User: The target is the tRNA threonylcarbamoyladenosine biosynthesis protein TsaE.

Target sequence: MIRELTRPELEAEGESLGRSLPPGSLLACEGDLGAGKTTFIQAIARGLGVTGHATSPTYALVHRYRGRRGPVFHLDCYRLRTPEEARDLDWERLVSEGDSILVEWPEQAGAWLPAPSRRYRLHHLVDAGRRGLEEL

Starting minibinder: QDYFKGLSPRAEEQMRIFMSRTKGFSAKSYKKVMEKYMKGFKEMGISEKDLKLMKERMEEKLKELEKAEQ

Reply: Every structure and change in binding described here is predicted, not measured.

User: Binder R21 hydrogen-bonds to target S117 and the G24 and A115 backbones, and binder S26 to target E92. Does R21Q/S26A improve binding?

Reply: Yes, predicted binding goes up, and this design becomes the parent. Q21, in helix 1, keeps only the A115 bond and packs there, while A26, in the loop, retains a backbone bond to E92. Binder I17 now meets target S117, and binder Y37 loses its bond to target G24. Glutamine may fit more easily than arginine, but this design cannot separate the two substitutions.

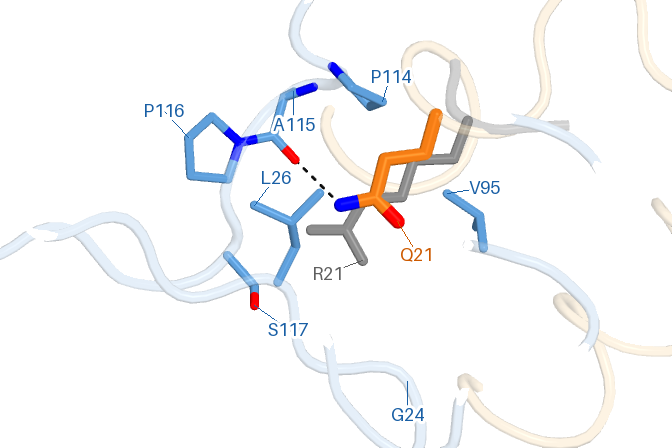
R21Q near target G24, A115 and S117, with the old side chain gray, the new one orange and target residues blue. In every panel, a dashed line is a polar contact in that particular model; only those that persist from model to model count as bonds in the text.

User: Binder F25 rests against target E92 and V95, and binder S29 bonds to E92. Binder K36 lies against target P23 and G24 and bonds to the V95, S96 and G98 backbones. Should F25M/S29K/K36Y go into affinity maturation?

Reply: No, it is predicted to undermine binding badly, and the binder cannot be placed reliably. Losing lysine's bonds to backbone carbonyls is one possible cause.

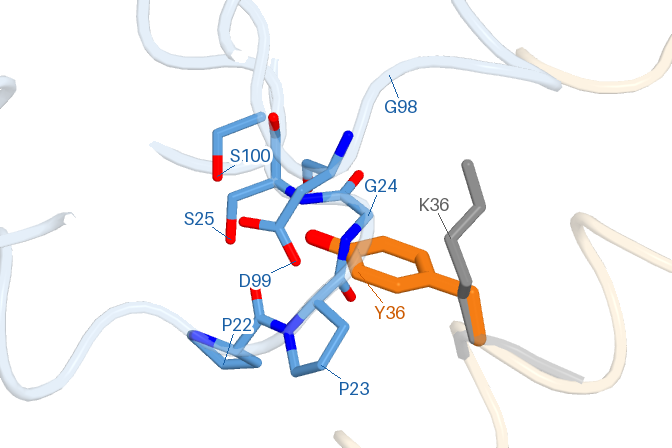
K36Y overlaid on the parent's pose, near target P23, G24 and G98.

User: Binder Q21 bonds to target A115, F25 contacts target E92 and V95, and E43 grazes target P23. Tighter or looser after Q21F/F25S/E43F?

Reply: Much looser, by prediction, with no dependable arrangement of the complex. Serine probably cannot replace the ring's packing, and phenylalanine lacks glutamine's hydrogen-bonding group.

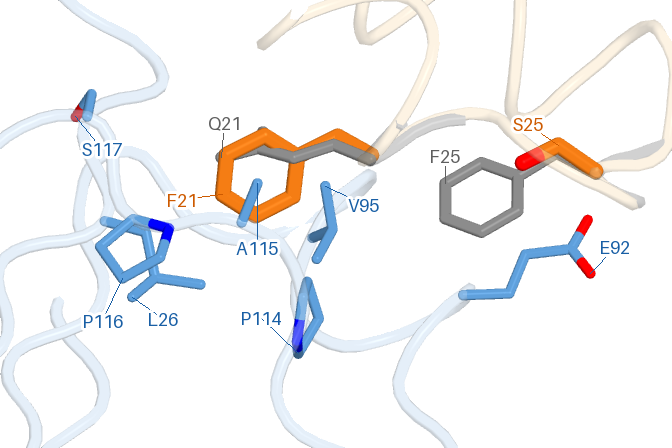
Q21F and F25S overlaid on the parent's pose, near target E92, V95 and A115.

User: Binder Q21 bonds to target A115, and the A26 backbone to target E92. Does Q21L/A26D tighten or loosen the modelled complex?

Reply: It loosens the modelled complex greatly, leaving the contacts uncertain. Leucine has no amide to offer, and aspartate may repel E92.

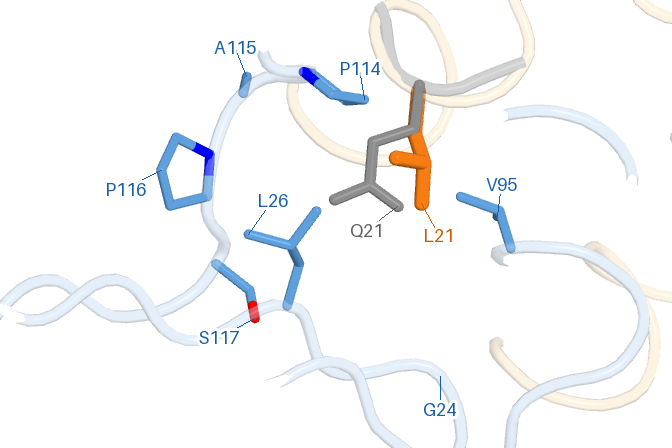
Q21L near target L26, P114 and A115.

User: Binder E43, in helix 2, only brushes target P23. State whether E43K is favourable or unfavourable.

Reply: Unfavourable in the prediction. K43 makes no lasting target contact, so contacts explain little. E43 pairs with target R69 in the starting design, which suggests that a positive charge is unwelcome nearby.

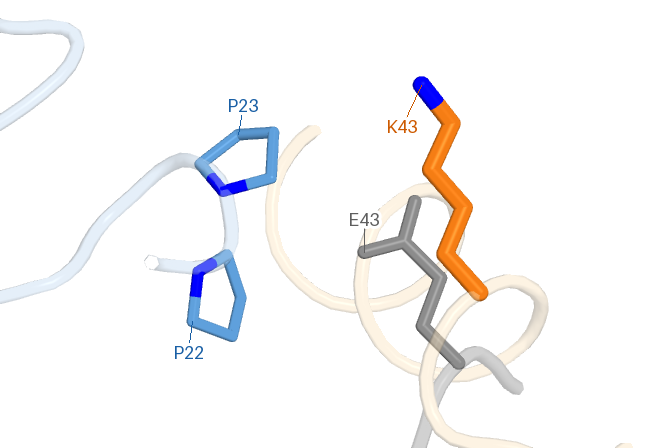
E43K near target P22 and P23.

User: Binder V33, in helix 2, sits against target V95 and S96. Is V33M a gain or a loss?

Reply: A large predicted loss, with no trustworthy placement of the binder. The longer methionine probably lacks room where this helix approaches the target.

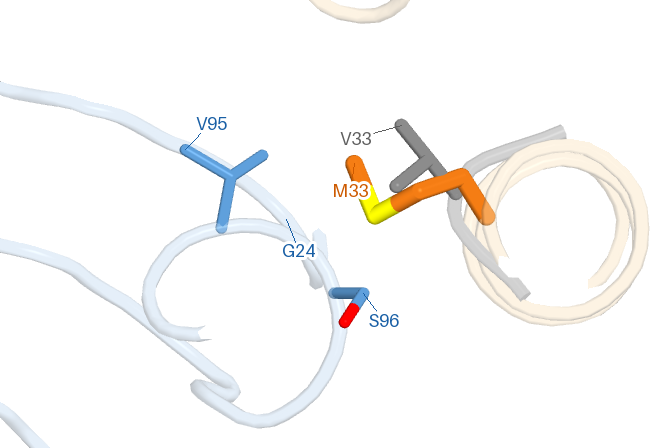
V33M near target G24, V95 and S96.

User: Binder Q21 and K36 bond to the target backbone, and F25 leans on target E92 and V95. Does Q21M/F25H/K36L bind better?

Reply: No, it is predicted to bind far worse, and its position is unclear. Methionine and leucine cannot reproduce those side-chain bonds, while the more polar histidine may suit V95 poorly.

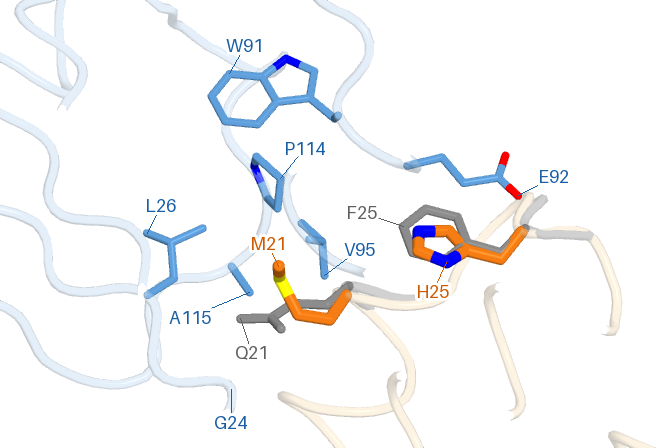
Q21M and F25H overlaid on the parent's pose, near target E92, V95 and A115.

User: Binder Q21 touches target A115, while F25 and S29 both touch target E92. Should Q21D/F25L/S29E be carried forward?

Reply: No, computed binding falls sharply, and no convincing complex emerges. The new acids may be repelled by the A115 carbonyl and by E92, and losing the ring could add to the cost.

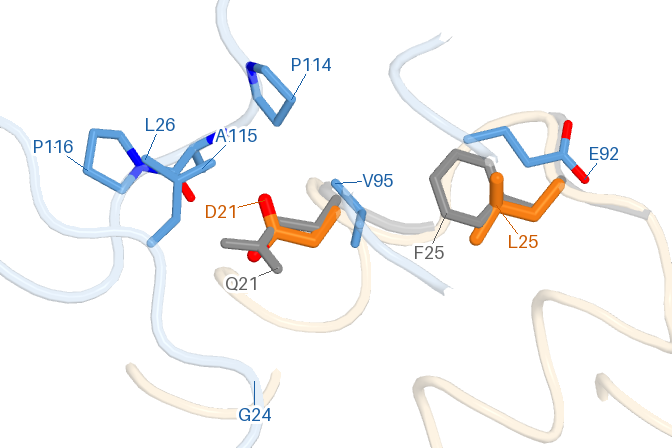
Q21D and F25L overlaid on the parent's pose, near target E92, V95 and A115.

User: Binder I17, in helix 1, contacts target S117, and K36 bonds to target V95, S96 and G98. Tighter or looser after I17F/K36Y?

Reply: Far looser in the model, with no reliable geometry. Both designs containing K36Y fare badly, which casts suspicion on losing the lysine, though F17 could also crowd S117.

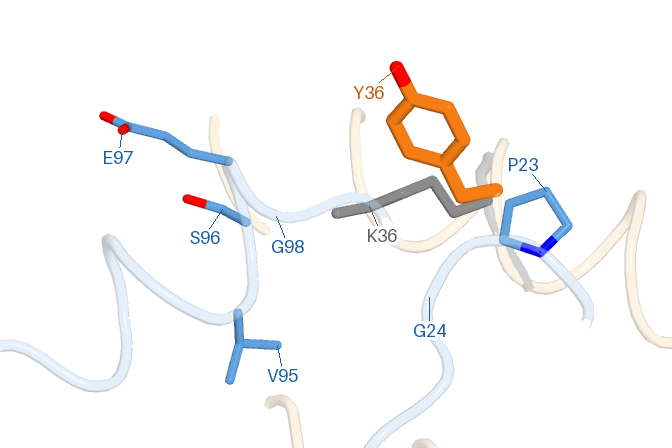
K36Y overlaid on the parent's pose, near target V95, S96 and G98.

User: Binder Y37, in helix 2, lies against target G24. Does Y37F tighten or loosen the complex?

Reply: It tightens the modelled complex and joins R21Q/S26A in the parent. F37 still covers G24, although binder Q21 stops packing against target A115. The tyrosine hydroxyl has no bond to G24 in the previous parent, so removing it may avoid burying an unpaired polar group.

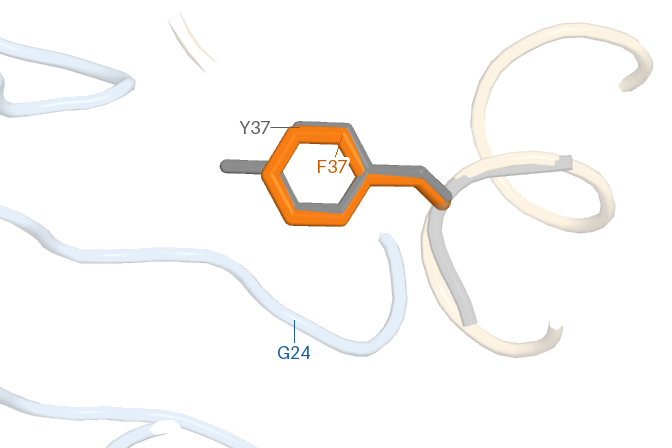
Y37F beside target G24.

User: Binder Q21 still bonds to target A115, and F25 meets target E92 and V95. Is Q21G/F25M favourable or unfavourable?

Reply: Strongly unfavourable, as computed, and the binding mode is unresolved. Glycine removes the amide and may destabilize helix 1, while flexible methionine may pack less well than a flat ring.

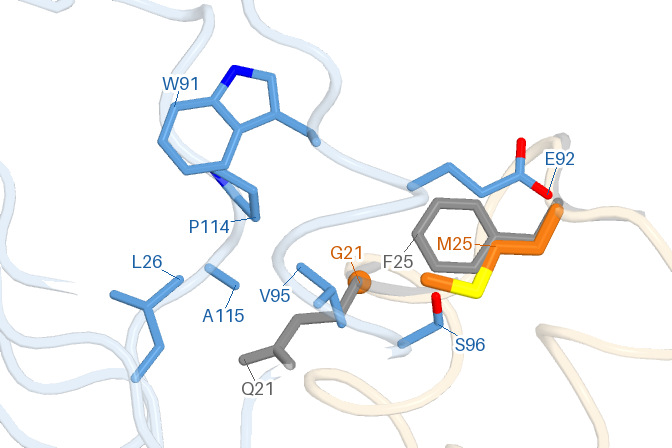
Q21G and F25M overlaid on the parent's pose, near target E92, V95 and A115.

User: Binder I17 touches target S117, and both F25 and V33 touch target V95. Is I17Y/F25L/V33E a gain or a loss?

Reply: A heavy predicted loss, without a credible bound position. A charge against nonpolar V95 could be costly, but the other two substitutions may contribute.

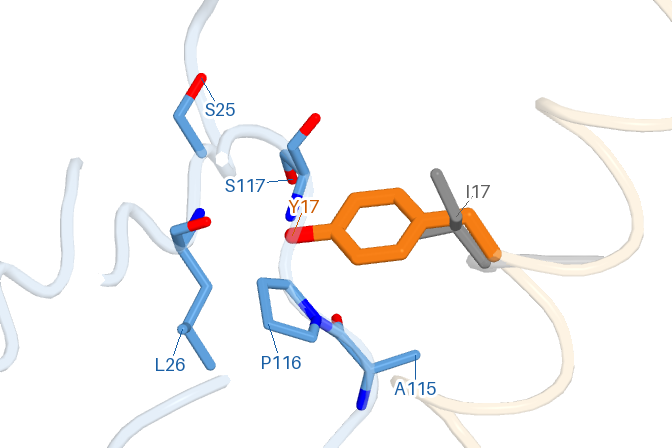
I17Y overlaid on the parent's pose, near target A115, P116 and S117.

User: Binder K36 bridges the target stretches around G24 and S96, and G40 skims target P22 and P23. Does K36S/G40M improve binding?

Reply: No, expected binding is much worse, and the new contacts cannot be trusted. Serine is probably too short to bridge those stretches, and methionine may collide with the prolines.

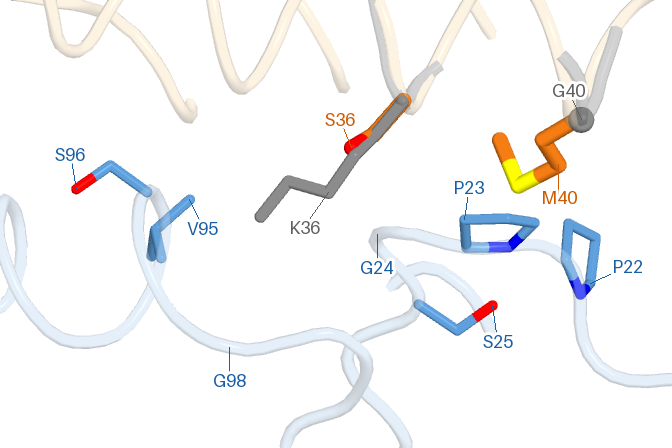
K36S and G40M overlaid on the parent's pose, near target P22, P23 and S96.

User: Binder R10, in helix 1, has no stable target contact, A26 bonds through its backbone to target E92, and V33 contacts target V95 and S96. Should R10E/A26S/V33T go into affinity maturation?

Reply: Yes, it is predicted to boost binding, and all three enter the parent. The restored S26 adds a side-chain bond to E92, T33 only grazes V95 and S96, and E10 has no steady partner. Binder Q21 now packs against target P114, and binder E43 against target P23. The serine bond may help, and threonine keeps roughly valine's size, but no substitution can be credited alone.

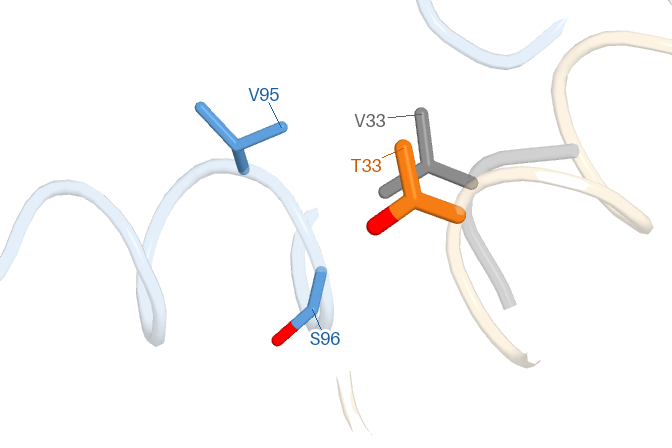
V33T near target V95 and S96.

User: Binder S20 brushes target A115, G40 lightly touches target P22 and P23, and R57, in helix 3, has no steady contact. Tighter or looser after S20H/G40A/R57Q?

Reply: Much looser, according to the prediction, which cannot settle on a placement. Added bulk at binder position 20 or 40 may push the helices off the target.

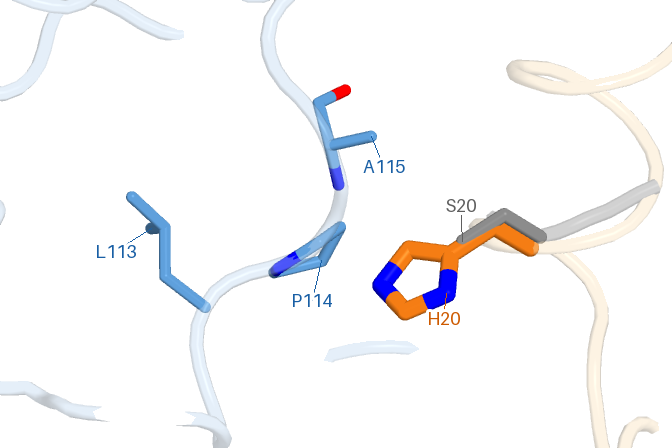
S20H near target L113, P114 and A115.

User: Binder F25 packs against target E92 and V95, and E43 against target P23. Does F25L/E43K tighten or loosen the complex?

Reply: It loosens the computed complex severely, leaving its structure in doubt. E43K alone is a milder setback in an earlier parent, so losing the aromatic ring probably adds harm.

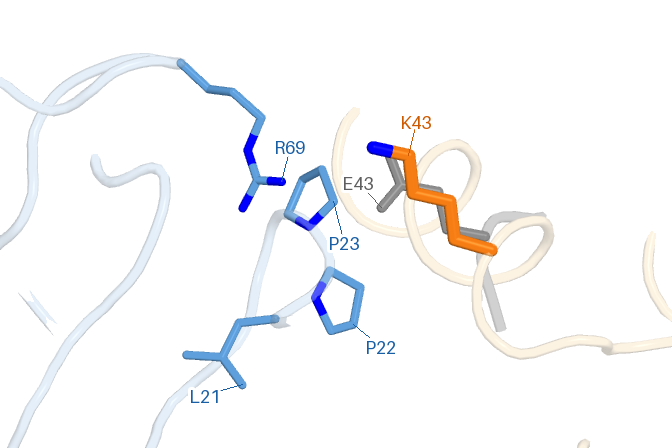
E43K overlaid on the parent's pose, near target P22, P23 and R69.

User: Binder Q21 rests on target P114 and bonds to the A115 backbone. State whether Q21R is favourable or unfavourable.

Reply: Unfavourable for predicted binding, so the parent stays. R21 bonds to target G24, A115 and S117 and touches V95, and binder K36 gains packing with target G98. However, binder I17 loses contact with S117. That loss, or the cost of confining a long charged side chain, may outweigh the added bonds.

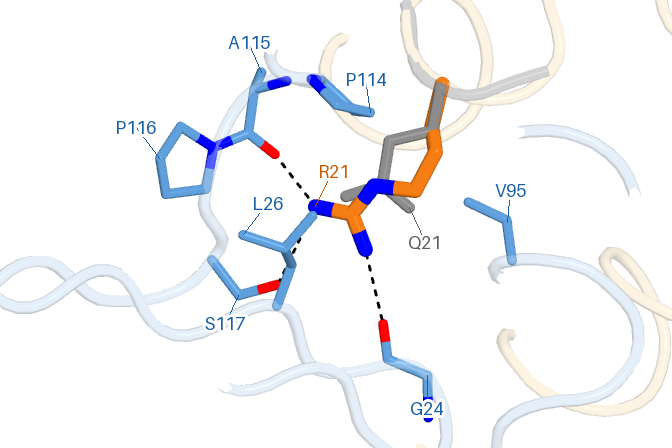
Q21R near target G24, V95, A115 and S117.

User: Which design is best overall?

Reply: The one carrying R10E/R21Q/V33T/Y37F relative to the start. It is predicted to bind far better than the starting design, and its interface is modelled with confidence.

Final sequence: QDYFKGLSPEAEEQMRIFMSQTKGFSAKSYKKTMEKFMKGFKEMGISEKDLKLMKERMEEKLKELEKAEQ

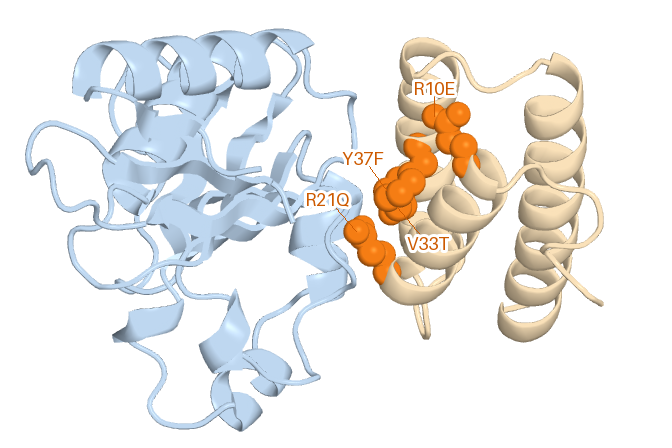
The whole final complex, with the target pale blue, the binder pale orange and side chains that differ from the start as orange spheres.

User: What does this target want from a binder?

Reply: The predictions favor hydrogen-bond donors facing exposed target backbone: binder K36 for target V95, S96 and G98, and binder Q21 for target A115, where glutamine does better than arginine. Target E92 is met by the small hydroxyl side chains of binder S26 and S29.

For packing, they favor binder F25 against target E92 and V95, and phenylalanine over tyrosine at binder position 37, against target G24. Binder I17, K32, E43 and M44 complete the interface at target S117, S96, P23 and P22, respectively. Every design replacing F25 or K36 fares far worse, although neither is ever changed alone.

The predictions argue against methionine at binder position 33, where compact valine or threonine fits, and against lysine at 43. Less certainly, because the evidence comes from combined substitutions, they also disfavor acids at binder positions 21, 26, 29 and 33, and extra bulk at 17, 20 and 40.